# Mutating a nanobody against a RelE/ParE family toxin

The target is a type II toxin-antitoxin system RelE/ParE family toxin from the Terrabacteria group.

Target sequence: MSAWRIKVSHEATSALRRLDRNTQERMKKAIDRLGLDPSPGPGKDIRPVHGVEGLLRLRVGDWRILFTLNKLDREVFILAVRPRGQAYRNT

Starting nanobody, numbered sequentially: EVQLVESGGGLVQTGDSLRLSCAASGSYFQYYVVAWFRQAPGKQRELVARVDILGDTTYADFAKVRFTISRDTAKQTVYLQMSSLRPEDTAVYYCAVSALLKEYWGQGTQVTVSS

In silico complex, binder last:
Amino acid sequence: MSAWRIKVSHEATSALRRLDRNTQERMKKAIDRLGLDPSPGPGKDIRPVHGVEGLLRLRVGDWRILFTLNKLDREVFILAVRPRGQAYRNT
Amino acid sequence: EVQLVESGGGLVQTGDSLRLSCAASGSYFQYYVVAWFRQAPGKQRELVARVDILGDTTYADFAKVRFTISRDTAKQTVYLQMSSLRPEDTAVYYCAVSALLKEYWGQGTQVTVSS
């Protein structure tokens, strides 16, 4: 099973750099796990973002990683890293 | 769900330029990878250009110098600017988008380049 290619937006990169080192490491591990299997499923903290078709979120502690994917090219796009409970509509 | 409408095709002369447009309906266009493909009679469909949601582009070798893909997220439109057209560019050009696990295609627009 091939890993998915992970691409990270400038916004997400900047947000990750502002986190403390331990949180950065947890986020990196979570993102690496997305590369193995980014699909929602039982026992995963991956949910669709309500009202935003095509957008998924991964919960990591007090943070959410907003991402989408392209199954045809097996790519995962990390779009944003935001605090839990923040509205995620991107207009 | 997502509908795609291509426009801008037609009959042109060798050396001419042409801009193809693809208008997308539906919400959240910024989350789609968009691409142009083409298919000449009797040939397999081939990628011309793609642009992902982060702005990274990929071009087929034949398109690398002469064609430019771009997108306007506010208008939910993707463009293919074609320059220095040759008879071998004659094909039906298709707009395609993909998001998550789905892929959507337009009906195609004919580009015919005469000598």
């Amino acid at each position: 099973m091939s890993a998915w290619r992970i691409k990270v937006s400038h916004e997400a990169t900047s947000a990750l750099r502002r986190l403390d080192r331990n949180t950065q490491e947890r986020m990196k591990k979570a993102i690496d796990r997305l590369g193995l299997d980014p699909s929602p499923g039982p026992g995963k903290d991956i949910r669709p973002v309500h009202g935003v078709e095509g957008l998924l979120r991964l919960r990591v502690g007090d943070w959410r990683i907003l991402f989408t994917l392209n199954k045809l090219d097996r790519e995962v796009f990390i779009l944003a890293v935001r605090p839990r409970g923040q509205a995620y509509r991107n207009t | 769900e997502v509908q795609l409408v291509e426009s801008g095709g037609g009959l042109v002369q060798t050396g001419d330029s042409l801009r193809l447009s693809c208008a997308a309906s539906g919400s959240y266009f910024q989350y789609y990878v968009v691409a142009w493909f083409r298919q000449a009679p009797g040939k397999q469909r081939e990628l011309v250009a793609r642009v992902d949601i982060l702005g990274d582009t990929t071009y087929a070798d034949f398109a690398k110098v002469r064609f430019t893909i771009s997108r306007d997220t506010a208008k939910q439109t993707v463009y293919l600017q074609m320059s220095s057209l040759r008879p071998e560019d004659t094909a039906v050009y298709y707009c395609a988008v993909s998001a998550l696990l789905k892929e959507y295609w337009g009906q195609g627009t004919q580009v015919t380049v005469s000598s």

All structures and outcomes here are a model's predictions, plausible but not verified by measurement.

## V33N

Q: The starting nanobody is the first baseline. Its V33, in CDR1, rests against target N70 and F77. Will the target be bound less tightly after V33N?

A: Yes, less tightly, the model predicts. No reliable pose emerges, perhaps because a polar amide suits the aromatic ring of F77 poorly.

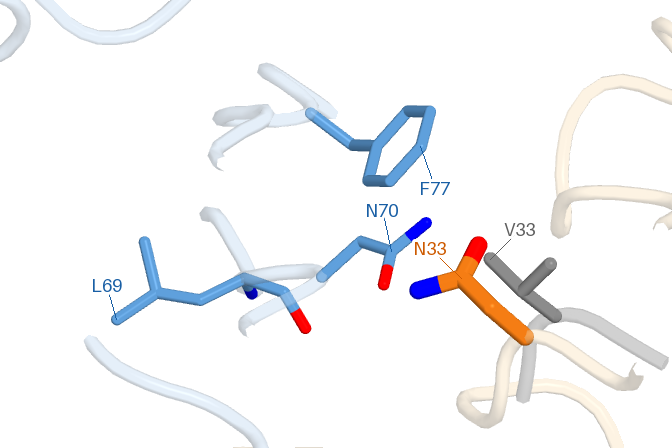
V33N beside target L69, N70 and F77, with the old side chain gray, the new one orange and target residues blue. Throughout, dashed lines are the polar contacts of just the one model drawn; only those that persist from model to model count as bonds in the text.

## Y31Q

Q: Binder Y31, in CDR1, covers target V52, L55 and L79. I only have budget for variants that improve binding. Does Y31Q qualify?

A: It doesn't; predicted binding goes down, and the binder's placement becomes uncertain. Glutamine probably cannot cover this hydrophobic patch as a ring does.

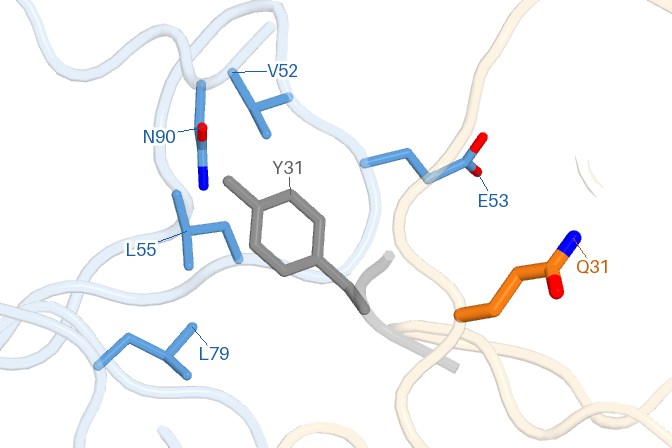
Y31Q overlaid on the baseline pose, near target V52, L55 and L79.

## Y28W, A99W and L100S

Q: In CDR1, Y28 contacts target G51, V52 and E53, hydrogen-bonding to G51's backbone. In CDR3, A99 grazes target L69, while L100 nestles against target G54, L56 and L69. Do Y28W, A99W and L100S bring about stronger binding than the baseline's?

A: No, modelled binding weakens, with no dependable pose. Losing the tyrosine hydroxyl or the leucine's packing could matter, but no single mutation can be blamed.

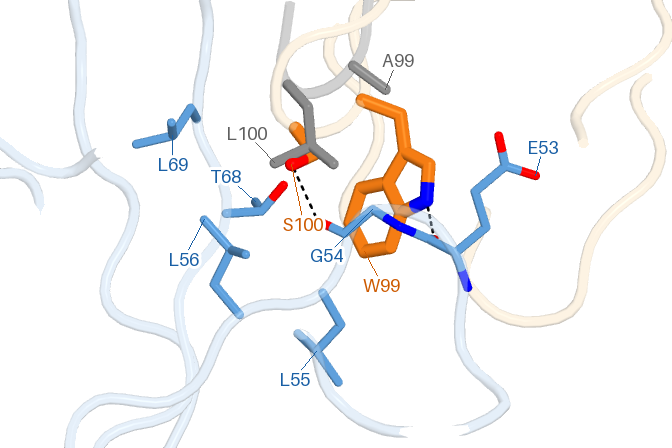
L100S and A99W near target G54, L56 and L69.

## L54K, D56W and A99V

Q: In CDR2, L54 touches target K7, S9 and F77, and D56 forms a salt bridge with K7. CDR3's A99 skims target L69. Is binding increased, decreased or unchanged by L54K, D56W and A99V?

A: Decreased, in the prediction, and the new contacts are unclear. Removing an acid and adding a positive charge beside target K7 may hurt, though the effects cannot be separated.

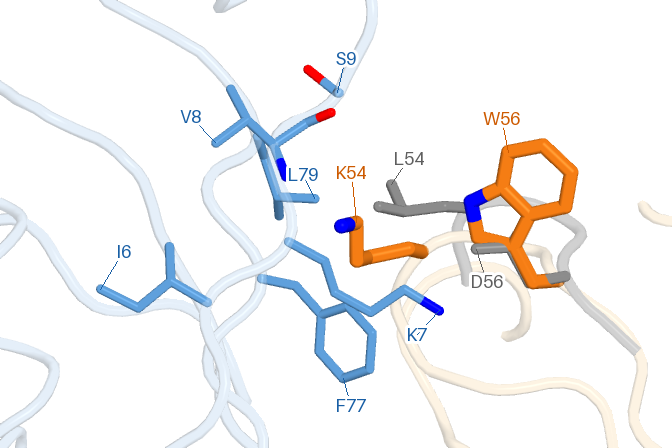
L54K and D56W overlaid on the baseline pose, near target K7, S9 and F77.

## L54F

Q: Binder L54 lies against target K7, S9 and F77. Does L54F make the nanobody less effective at binding?

A: No, it is predicted to be more effective, and this variant becomes the baseline. F54 keeps those partners and adds target V8 and L79, while binder L100 reaches target T68. The larger ring likely covers more of the nonpolar strand surface.

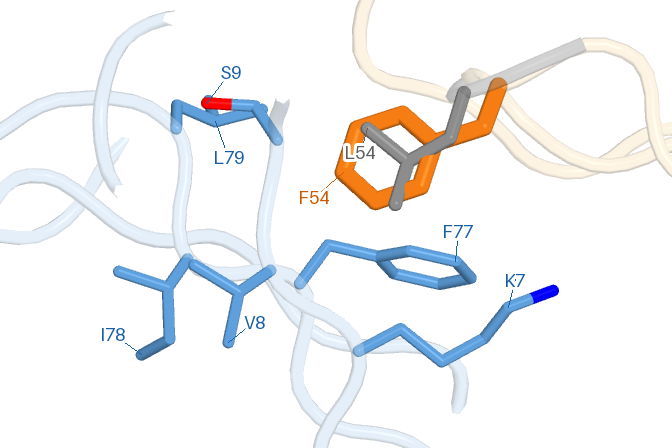
L54F with target K7, V8, S9, F77 and L79.

## S98V

Q: CDR3's S98 touches target L72 and hydrogen-bonds to target N70 and the K71 backbone. Will the target be held less tightly after S98V?

A: Yes, far less tightly in the model, which cannot place the binder with confidence. Valine lacks the hydroxyl for those bonds, and its branching may crowd the target loop.

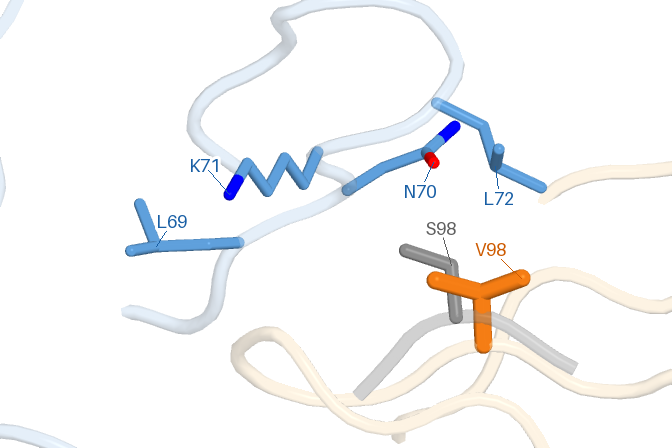
S98V beside target N70, K71 and L72.

## R50H

Q: CDR2's R50 forms salt bridges with target D73 and E75. If I can only afford improvements in binding, does R50H qualify?

A: It doesn't; predicted binding falls sharply, without a convincing pose. Histidine, shorter and mostly neutral, probably cannot pair with these acids as arginine does.

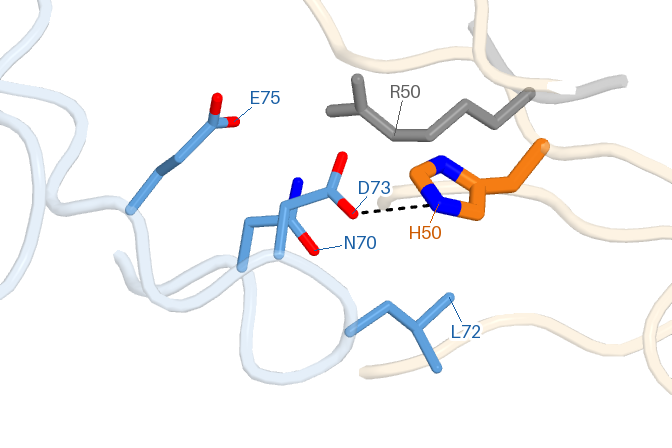
R50H near target L72, D73 and E75.

## F54L, L100R and Y104G

Q: Binder F54 spans the patch around target V8 and F77. In CDR3, L100 meets target G54, L56 and T68, and Y104 brushes target E53. Do F54L, L100R and Y104G give stronger binding than the baseline's?

A: No, computed binding weakens greatly, leaving the contacts uncertain. F54L undoes an earlier gain, and arginine may sit poorly by target L56, but each mutation's share is unknown.

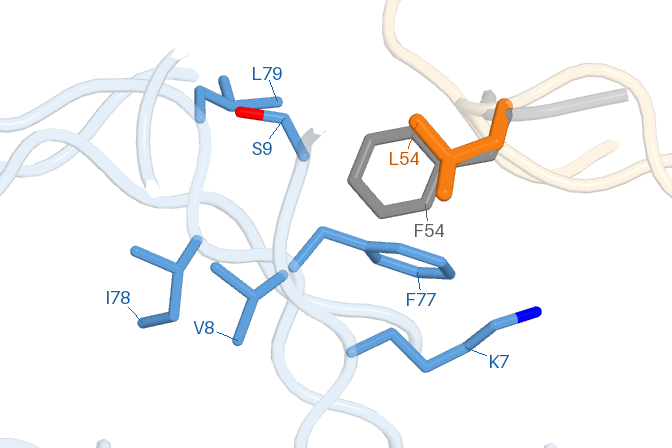
F54L overlaid on the baseline pose, near target V8, F77 and L79.

## Y28R, F54M and S98I

Q: Binder Y28 bonds to target G51's backbone, binder F54 covers target V8 and F77, and binder S98 bonds to target N70 and K71. Do Y28R, F54M and S98I leave binding increased, decreased or unchanged?

A: Greatly decreased, by prediction, with no trustworthy pose. S98I removes the same hydroxyl as S98V, but losing two aromatic rings may also contribute.

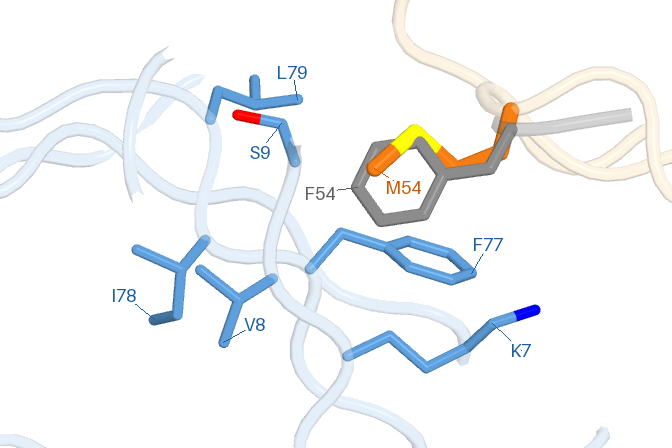
F54M beside target V8, F77 and L79.

## D52W

Q: CDR2's D52 forms a salt bridge with target K7 and touches F77, close to the like charge of target E75. Does D52W render the binder less effective?

A: Yes, it is expected to bind far less effectively. The model settles on no clear arrangement; tryptophan cannot pair with the lysine's charge as aspartate does and may be too bulky.

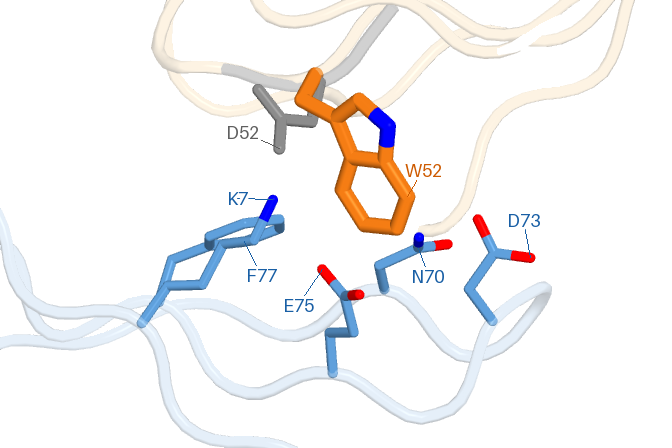
D52W among target K7, E75 and F77.

## E103V

Q: CDR3's E103 leans on target L72. Will the target be bound less tightly after E103V?

A: No, much tighter binding is predicted, so E103V joins L54F in the baseline. V103 still touches target L72, which gains contact with binder F37 and a backbone hydrogen bond to binder S98. Binder L100 adds a backbone bond to target K71. A small nonpolar neighbor probably suits L72 better than a carboxylate does.

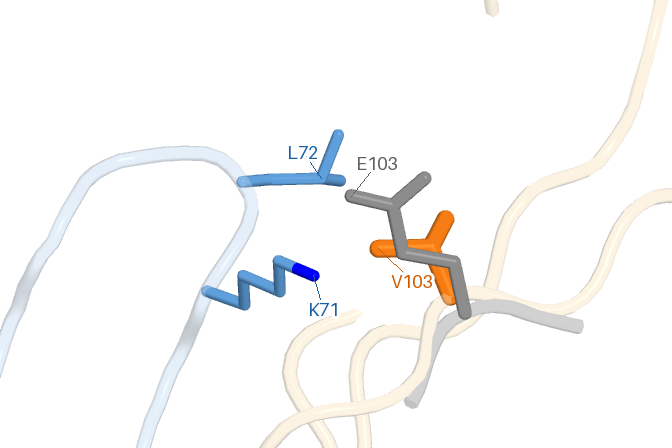
E103V beside target K71 and L72.

## A96Y

Q: CDR3's A96 makes no consistent target contact. My budget covers only improved binders. Does A96Y qualify?

A: It doesn't; modelled binding drops steeply. With no reliable pose, the contacts don't explain why.

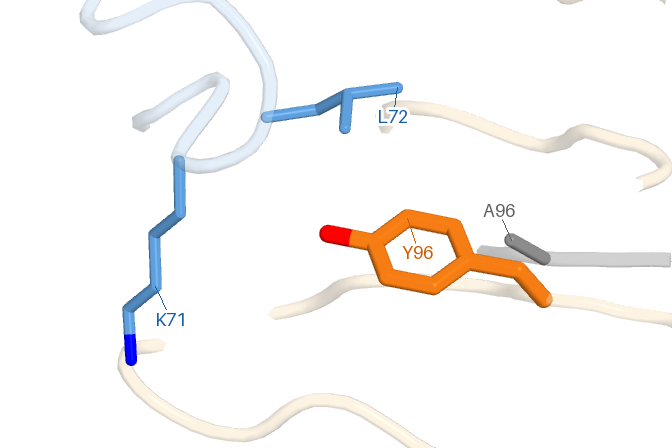
A96Y near target K71 and L72.

## D52V

Q: Binder D52 pairs with target K7 and touches F77, near acidic target E75. Does D52V bring about stronger binding than the baseline's?

A: No, predicted binding is much weaker. Valine keeps the F77 contact but loses the salt bridge. Binder F54 also leaves target K7, and binder Y28 loses target G51 and V52. Together with D52W, this suggests that attraction to K7 outweighs any repulsion from E75.

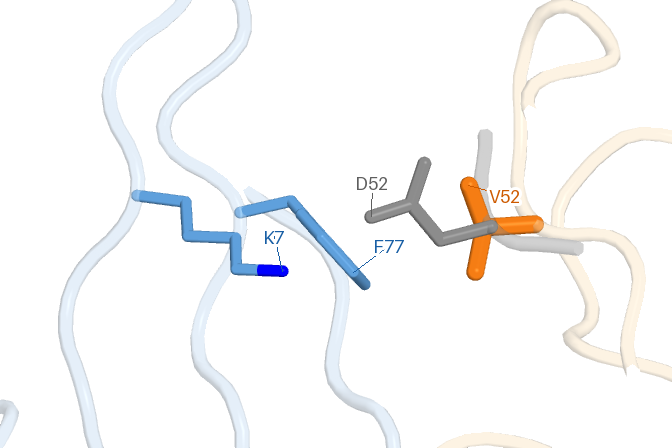
D52V with target K7 and F77.

## L100V

Q: Binder L100 contacts target G54, L56, T68 and L69, with backbone hydrogen bonds to L69 and K71. How would you classify binding after L100V: increased, decreased or unchanged?

A: Markedly decreased in the model. Valine loses the T68 contact and the K71 bond, although binder L101 picks up a bond to K71. Branching next to the backbone may distort the loop's fit.

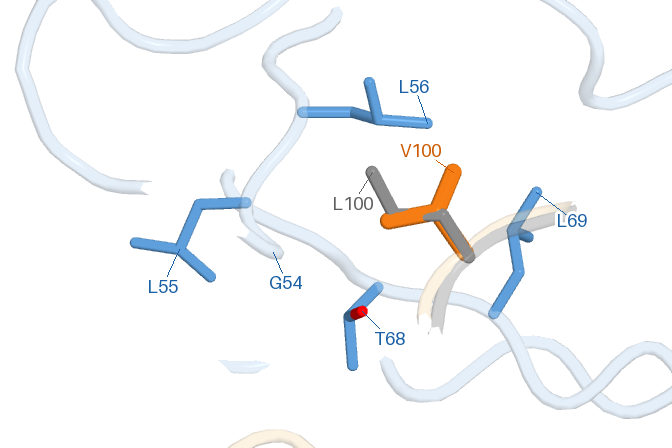
L100V near target G54, L56, T68 and L69.

## A99P

Q: CDR3's A99 only grazes target L69. Does A99P make the binder less effective?

A: Yes, less effective binding is predicted. Proline also just grazes L69. Binder S98 gains a backbone bond to target K71 but loses N70, and binder L100 loses target T68. Proline's rigid ring plausibly shifts its neighbors.

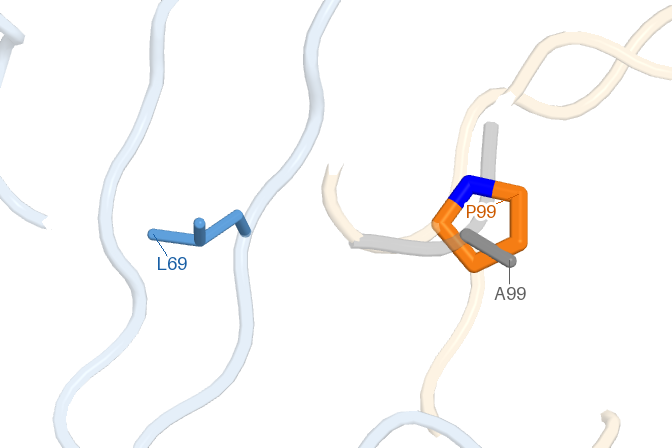
A99P beside target L69.

## A96Y, L100G and K102R

Q: In CDR3, A96 has no steady partner, L100 sits against target G54, L56, T68 and L69, and K102 hardly reaches target K71. Will the target be bound less tightly after A96Y, L100G and K102R?

A: No, tighter binding is computed, and all three are kept. Y96 meets target L72, G100's backbone bonds to target T68, and R102 brushes target E53 and K71. Binder V2, Y28 and Y31 gain contacts with target E53, G51 and T68 respectively, while binder F54 loses target L79 and binder S98 loses target N70. Since A96Y alone fares badly, context matters. Flexible glycine may let the loop accommodate tyrosine, but no variant isolates this.

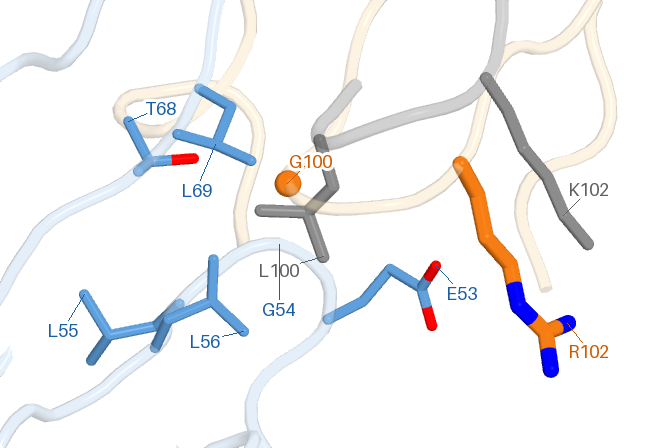
L100G and K102R near target E53, L56, T68 and L69.

## What this target wants from a binder

The best design carries L54F, A96Y, L100G, K102R and E103V. It has a confidently modelled interface and is predicted to bind far better than the starting nanobody.

Final sequence: EVQLVESGGGLVQTGDSLRLSCAASGSYFQYYVVAWFRQAPGKQRELVARVDIFGDTTYADFAKVRFTISRDTAKQTVYLQMSSLRPEDTAVYYCYVSAGLRVYWGQGTQVTVSS

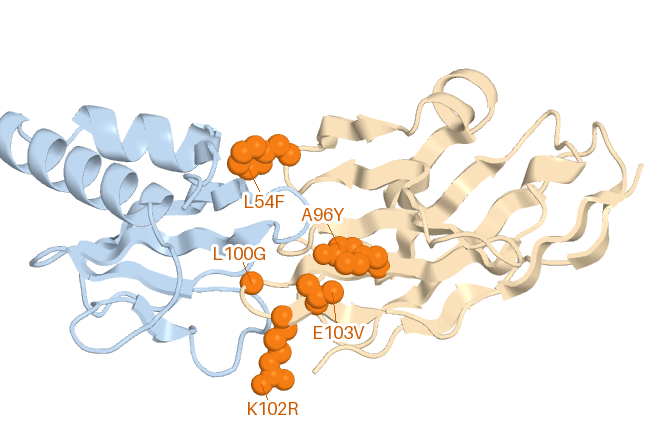
The final complex, with the target pale blue, the binder pale orange and side chains that differ from the start as orange spheres.

The predictions favor nonpolar cover around target F77 and L79, supplied by binder Y31, V33 and an aromatic residue at 54. They also favor complementary charges: binder D52 against target K7, which binder D56 also pairs with, and binder R50 against target D73.

Near target K71 and L72, the model prefers a small hydroxyl side chain at binder position 98 and valine over glutamate at 103. Tyrosine at 96 and glycine at 100 are supported only together and alongside R102.

In the binder, the predictions argue against polar amides at 31 or 33, removing the charges at 50 or 52, valine at 98 or 100, proline at 99, and A96Y on its own.